# Mutating a nanobody against an Ead/Ea22-like protein

The surface covered by this nanobody was a patch of short strands and loops on an Ead/Ea22-like family protein from Massilia horti. It combined aromatic side chains, small polar residues, glycines and several acidic groups. All structures and binding effects described here were computed, and none was measured.

Target sequence: MNEISEKRLLEIESRANRATPAPWKSYVEGRDHTSGTSFIMTGTPEQRGGDIELSGATVADQDFIASARQDVVDLVNEVRRLRAMQNKV

Starting nanobody sequence: QVQLQESGGGLVQAGGSLRLSCAASGTLSRIVSMGWYRQAPGKEREFVATIRIYGGPKYADSVKGRFTISRDNAKNTVYLQMNSLKPEDTAVYYCAVVQFSPRPPEKLESYWGQGTQVTVSS

Predicted structure:
Amino acid sequence: MNEISEKRLLEIESRANRATPAPWKSYVEGRDHTSGTSFIMTGTPEQRGGDIELSGATVADQDFIASARQDVVDLVNEVRRLRAMQNKV
Amino acid sequence: QVQLQESGGGLVQAGGSLRLSCAASGTLSRIVSMGWYRQAPGKEREFVATIRIYGGPKYADSVKGRFTISRDNAKNTVYLQMNSLKPEDTAVYYCAVVQFSPRPPEKLESYWGQGTQVTVSS
């Protein structure tokens, strides 16, 4: 079983850094509001980024994609933290 | 509070055009979207089109290519240009606005107009 290489971690981090900054939050019509289609908000209510619309996605897909914005960053950081503790060579 | 004033409905022959307007007033500090839904007799209300402030327009498949949604930022007004109208487009058309509540905790609030009748004769 191969570990995620440092090169791959850098590639993952690079894609995350080029994407629209956190936070991302999923809003679903019929769950979170009644009249304005489903979308992912980027930014905060006070400092909005562009909304993301998903065609063909389920509610679970949209929720996952929105959550992945921060989850990917957190996981990369955790892998690096754990590797630093282990003094990987 | 948000108040919505719809206009532009009426009777039109198949193949014709109408332009609906909806003016929003009141406390409009953080609007998410403005859009249109419709309800035909004996049917559930259905999505027609929406335009998000920080996104683009979205249309129901049944109206793509025939309807165009637009917004006048200065007037807080949303328009629906309806072309190539069909008898199946006959419905009451409702304007809808979604915004964040003006005070914490910030939640999405939906506001609905009273509706304007569109009737397309064959």

Numbering is sequential along each chain and follows no antibody scheme. In the starting model, the binder's CDR2 met target R48, D51 and E53, while CDR3 lay across target Y27, H33 to S35, M41 and P45. CDR1 and the framework added further contacts. Every mutation was made in the binder, and each variant was compared with its parent, the best design up to that point.

## 1. L108W

L108W ranked far worse than the starting design. In CDR3, the leucine had rested against target Y27 and H33, but with tryptophan there the complex could not be modelled with confidence. The rigid double ring may not have fitted the space beside those residues. The starting design remained the parent.

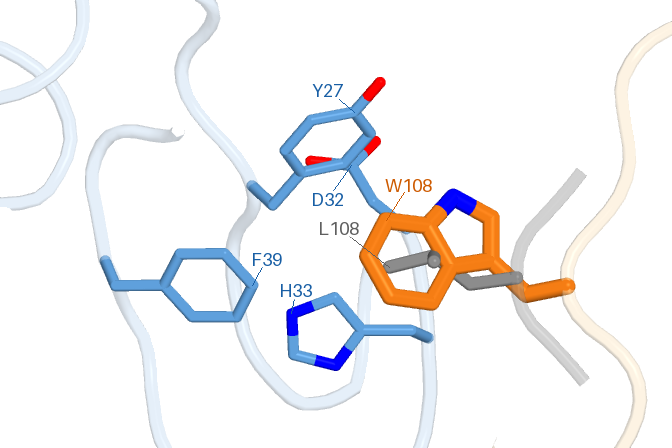
L108W is shown near target Y27, H33 and F39, with the old side chain in gray, the new one in orange and target residues in blue. In every panel, a dashed line is a polar contact in that particular model; only those that persist from model to model count as bonds in the text.

## 2. S33K, Y54P, A96G and S110V

Together, S33K, Y54P, A96G and S110V were predicted to destabilize the complex greatly, and were dropped. Binder S33 and A96 had only grazed the target, whereas Y54 made a backbone hydrogen bond with target D51 and S110 bonded to target T34. Proline restricts the backbone and valine lacks a hydroxyl, so either could have disturbed those bonds. No reliable pose emerged, and no single mutation could be blamed.

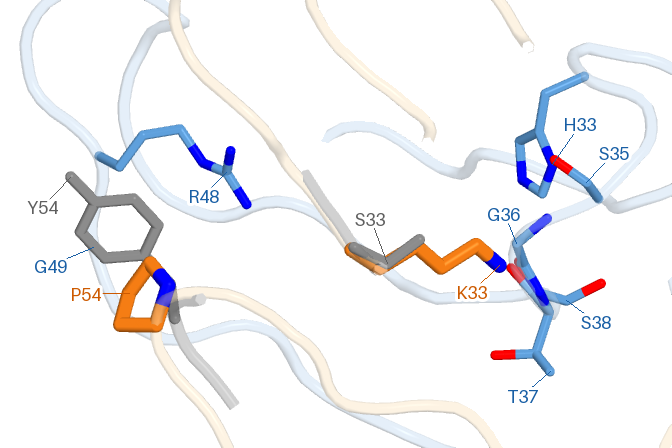
Y54P and S33K are shown near target G36, T37 and R48, with the variant laid onto the parent's pose.

## 3. S33G, T50V, V97I and S110M

Predicted affinity was much lower with S33G, T50V, V97I and S110M, so the parent stayed. Binder T50 had lain against target T37 and S110 had bonded to target T34, while S33 and V97 were marginal contacts. The set removed hydroxyls facing a polar loop, a plausible cost, but the variant's placement was uncertain and the mutations' effects could not be separated.

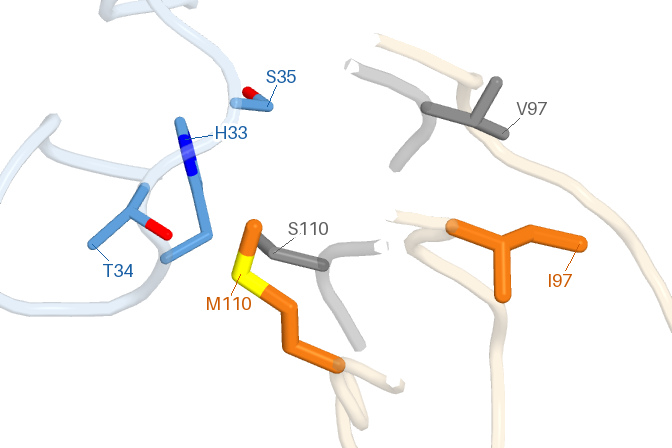
S110M and V97I are shown beside target H33, T34 and S35.

## 4. Y54K

Y54K ranked better and became the parent. This CDR2 position kept its contact with target R48 and its backbone hydrogen bond with target D51, and the lysine also lay along target G49 and G50. Binder S110 gained a bond to the backbone of target S35. A long, flexible side chain may follow this glycine-rich stretch more closely than a ring does. The lysine formed no salt bridge in the model.

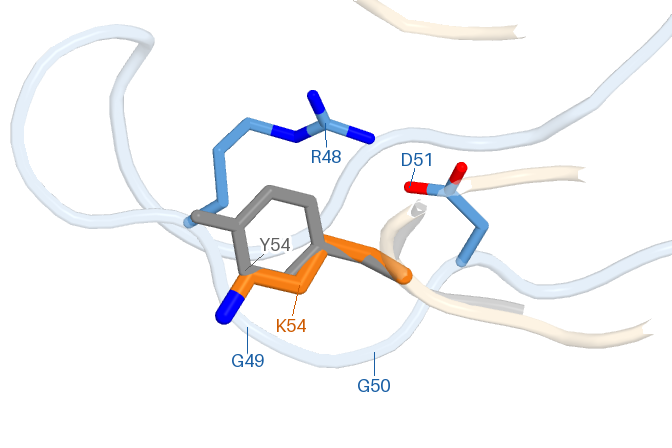
Y54K is shown against target R48, G49, G50 and D51.

## 5. V98E

V98E, in CDR3, was predicted to destabilize the complex and was not kept. Valine had sat against target S35. Glutamate retained that contact, reached target H33 and bonded to the backbone of target T34. However, binder Y37, R52 and S110 lost hydrogen bonds to target E29, G36 and T34, respectively. Accommodating a charge here seemed to cost more in the surrounding network than it returned.

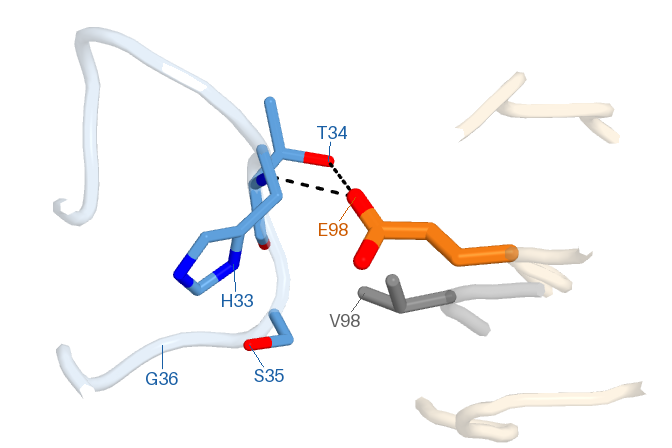
V98E is shown beside the target loop from H33 to G36.

## 6. R30D

With R30D, predicted affinity was lower, and the parent was retained. The CDR1 arginine had touched target P45 and formed a salt bridge with target E46. The aspartate variant had no dependable pose, but replacing a positive charge with a negative one near a glutamate offered a likely explanation.

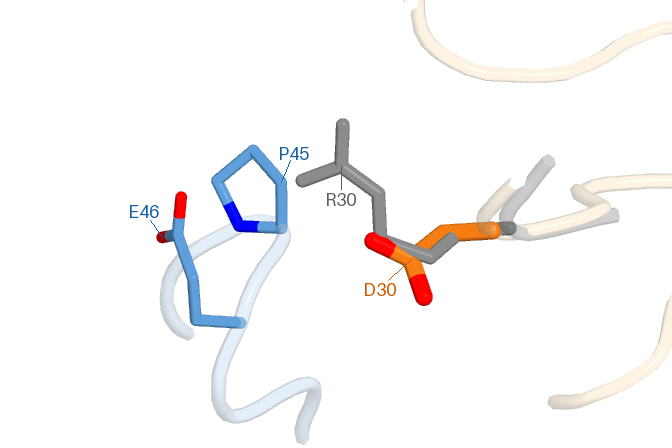
R30D is shown near target P45 and E46.

## 7. R30Y

R30Y ranked worse than the parent and was set aside. Tyrosine lay against target P45 and E46 but could not replace the salt bridge. Farther away, binder Y37 lost its bond to target E29 and gained one to the T34 backbone, while binder F47 shifted from target T37 to G36. Along with the aspartate result, this suggested that arginine's charge was useful here.

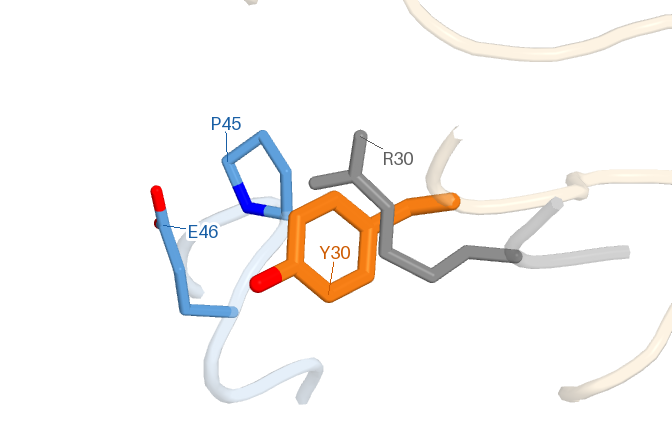
R30Y is shown alongside target P45 and E46.

## 8. V98G

Predicted affinity was lower for V98G, which was discarded. Glycine gave up valine's contact with target S35 and made no lasting one of its own. Neighbouring contacts rearranged, and binder R52 and S110 lost bonds to the backbone of target G36 and S35. A side chain at position 98 probably helped hold this loop in register.

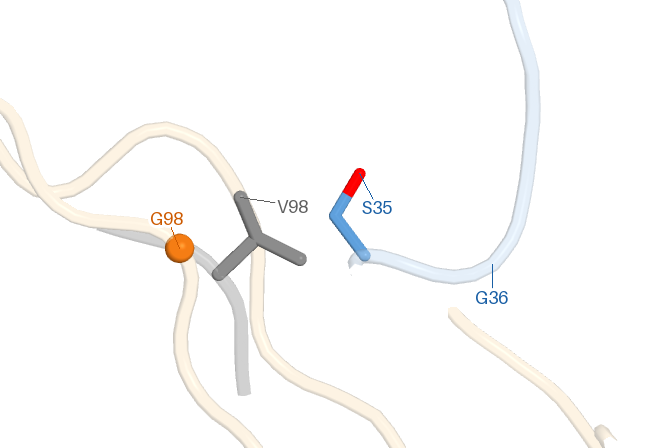
V98G is shown near target S35 and G36.

## 9. L108F

L108F was predicted to destabilize the complex severely, leaving the parent unchanged. In this parent, leucine nestled among target Y27, H33 and F39. Phenylalanine is also hydrophobic, yet it yielded no trustworthy pose. As with tryptophan, a flat ring seemed a poor substitute for a branched aliphatic side chain.

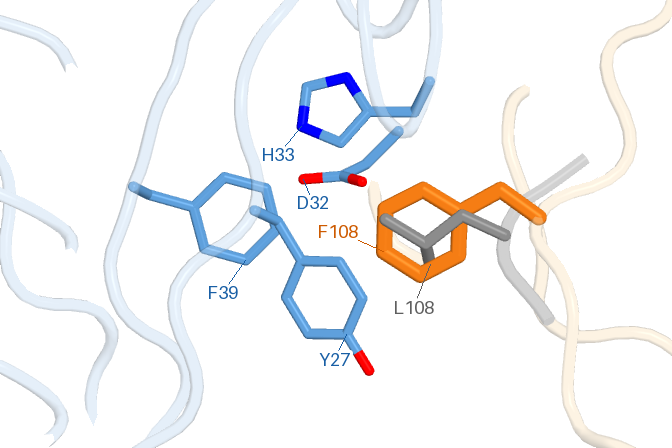
L108F is shown among target Y27, H33 and F39.

## 10. L108A

L108A ranked far worse and was also dropped. Alanine is probably too short to span target Y27, H33 and F39 as leucine had, and the binder's position became uncertain. Excess bulk therefore could not explain every loss at this site, which apparently also needed filling.

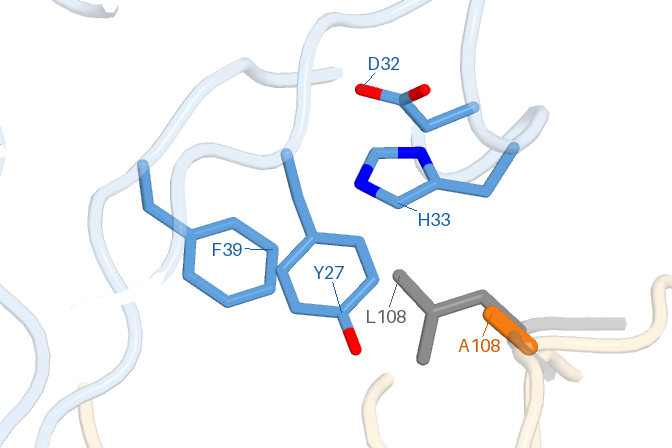
L108A is shown near target Y27, H33 and F39.

## 11. R52L, K58V, F100V and S110W

The combination of R52L, K58V, F100V and S110W had much lower predicted affinity and was rejected. Binder R52 had formed salt bridges with target D51 and E53 and hydrogen bonds with G36 and T37, none of which a leucine side chain can make. Binder F100 had covered target Y27, M41 and P45, S110 had bonded to target T34 and S35, and K58 had made only glancing contact. No convincing pose remained, and so many simultaneous changes left the cause open.

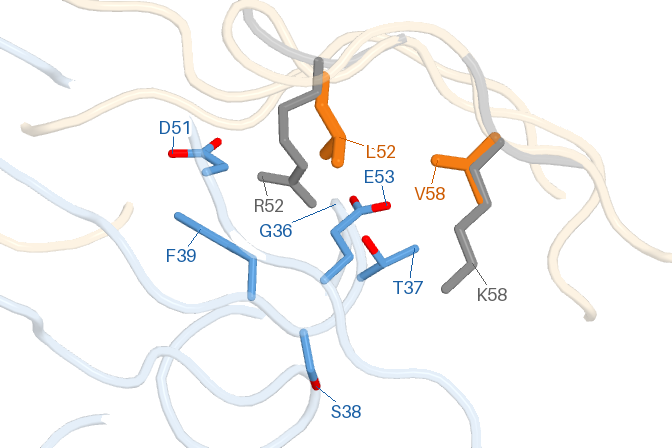
R52L and K58V are shown near target T37, F39, D51 and E53, with the variant superimposed on the parent's pose.

## 12. K54N

K54N ranked worse, so lysine stayed. Asparagine preserved the contact with target R48 and the backbone bond with D51, but exchanged lysine's packing along target G49 and G50 for a hydrogen bond to the G49 backbone. Binder S110 also lost its bond to target S35. Since tyrosine had lacked that packing too, lying along the glycines appeared to be lysine's advantage.

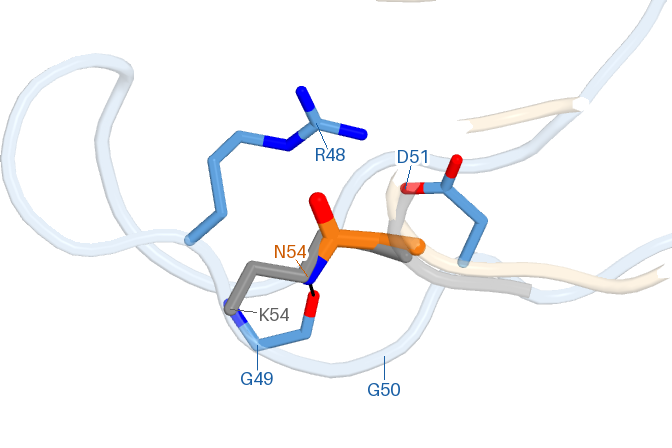
K54N is shown against target R48, G49, G50 and D51.

## 13. V98Q

V98Q left predicted affinity about unchanged and was not adopted. In place of valine's packing, glutamine hydrogen-bonded to target H33 and the S35 backbone. Binder V32 gained contact with target R48, while binder R52 lost its bond to target T37 and F100 lost contact with target Y27. These changes apparently balanced. Glutamine resembles glutamate in shape, which suggested that charge had been the problem with V98E.

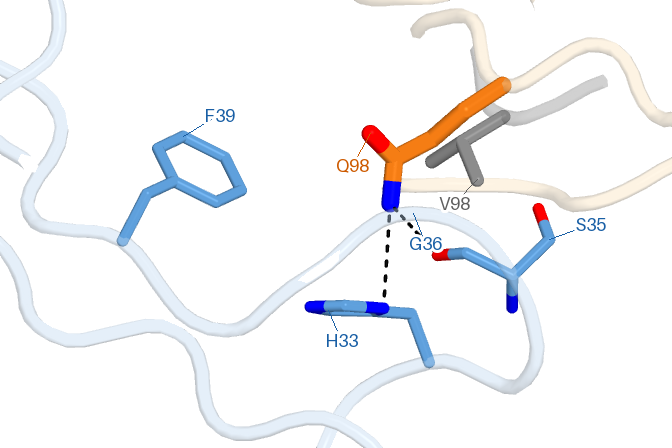
V98Q is shown near target H33, S35, G36 and F39.

## 14. L108Y

A large drop in predicted affinity followed L108Y, and leucine was kept. Its contacts with target Y27, H33 and F39 gave way to a model too uncertain to interpret. Tyrosine fitted the pattern of the other aromatic replacements, with no sign that its hydroxyl compensated.

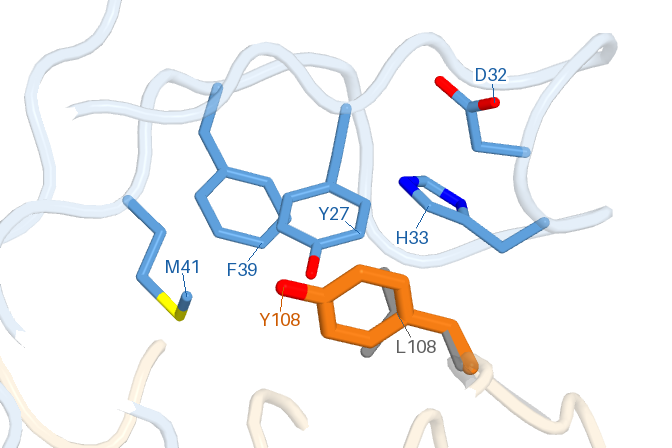
L108Y is shown near target Y27, H33 and F39, with the variant overlaid on the parent's pose.

## 15. R103N

R103N was predicted to stabilize the complex and became the parent. Neither residue at this CDR3 position made persistent contact with the target, so the effect was probably indirect. Binder E106 gained contact with target K25 and a backbone bond to target Y27, and no longer sat near the like-charged target E46. Binder F100 lost contact with target Y27, and S110 its bond to target S35. The CDR3 loop may have settled into a more favourable arrangement.

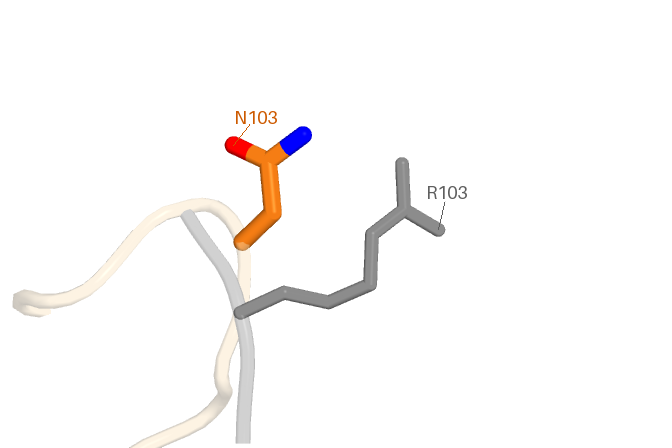
R103N is shown with no target residue close enough to be drawn.

## 16. R30N, N103Y, E106W and S110D

The variant carrying R30N, N103Y, E106W and S110D ranked worse and was not carried forward. Binder N30 still touched target P45 but lacked arginine's hydrogen bond to its backbone, and Y103 stayed clear of the target. Binder W106 kept the backbone bond to target Y27 and lay on P45 and E46, giving up glutamate's salt bridge with target K25. Binder D110 maintained the bonds to target T34. The loss at position 30 echoed earlier variants, but no mutation was isolated as the cause.

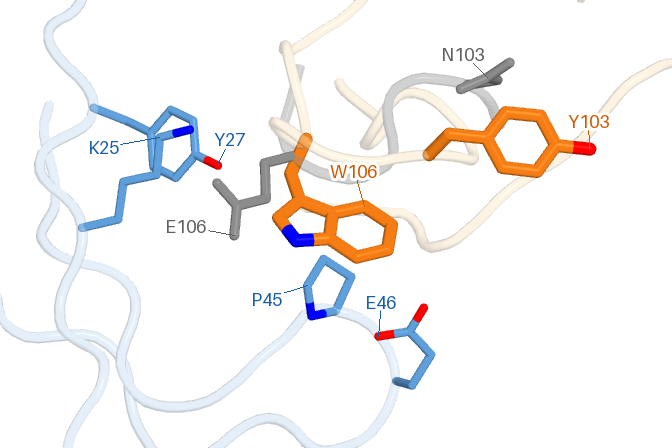
E106W and N103Y are shown with target K25, Y27, P45 and E46.

## 17. L108K

L108K ranked far worse, and the parent stood. Lysine put a charge where leucine had met target Y27, H33 and F39, and no credible pose was found. With aromatic, small and charged replacements all faring badly, the site appeared to select for both leucine's shape and its nonpolar character.

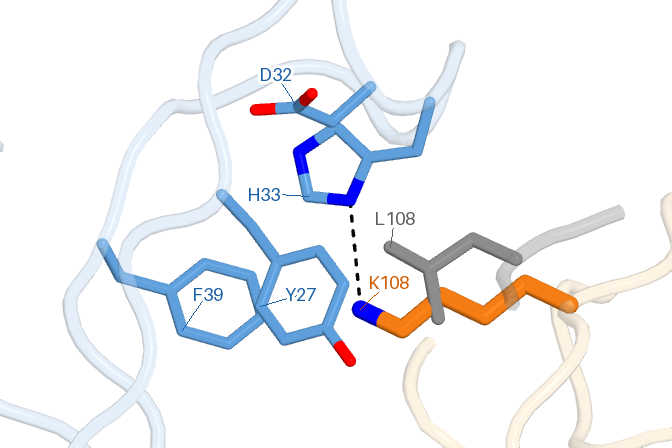
L108K is shown among target Y27, H33 and F39.

## 18. T50M, F100I, P105S and E106W

Predicted affinity was higher with T50M, F100I, P105S and E106W, and the set was kept. Binder M50 touched target G36, as threonine had. Binder I100 held target M41 and P45 but lost R48, and S105 rested on target P45, which proline had only brushed. Binder W106 traded the salt bridge for broad contact with target P23, K25, T44 and P45, keeping the backbone bond to Y27. Wider packing may have helped, but E106W had also appeared in a variant that ranked worse, so the credit belonged to the combination.

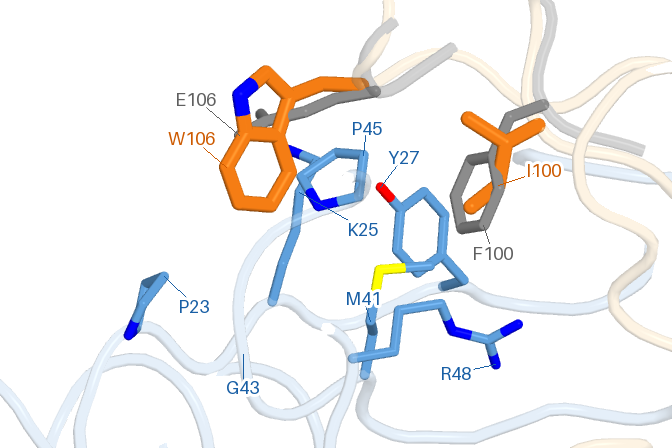
E106W and F100I are shown with target P23, K25, Y27, M41 and P45.

## The final design and what the target favoured

The best design overall carried T50M, Y54K, F100I, R103N, P105S and E106W. It ranked far better than the start, and its interface was predicted with confidence.

Final nanobody sequence: QVQLQESGGGLVQAGGSLRLSCAASGTLSRIVSMGWYRQAPGKEREFVAMIRIKGGPKYADSVKGRFTISRDNAKNTVYLQMNSLKPEDTAVYYCAVVQISPNPSWKLESYWGQGTQVTVSS

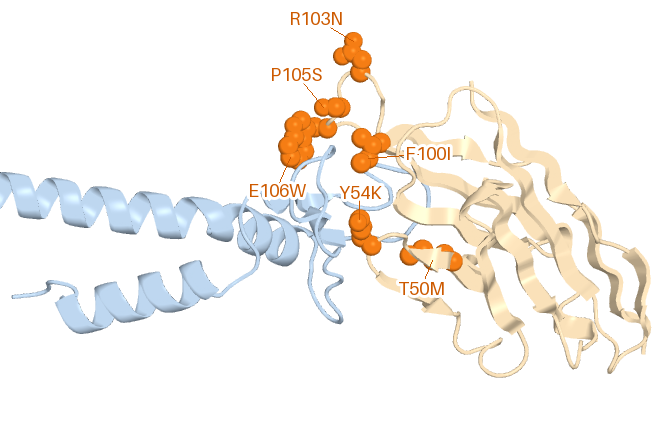
The whole final complex is shown with the target in pale blue, the binder in pale orange and the side chains that differ from the start as orange spheres.

The predictions most clearly favoured leucine at binder position 108, among target Y27, H33 and F39. They also favoured arginine at 30 near target P45 and E46, lysine at 54 along target R48 to D51, and an uncharged side chain, valine or glutamine, at 98 beside target S35. At 103, away from the target, asparagine was preferred to arginine.

Other features were supported by the models without being tested alone. Binder R52 and K58 supplied positive charge to the target's acidic patch at D51 and E53. Binder Y37, S110 and W112 offered hydrogen bonds to the target loop from E29 to G36, and I100 and W106 provided nonpolar surface around target P45.

The predictions argued against rings, alanine or lysine at 108, glutamate or glycine at 98, aspartate or tyrosine at 30, and shortening lysine 54 to asparagine. They also cautioned against gaining a local hydrogen bond at the expense of the neighbouring contacts.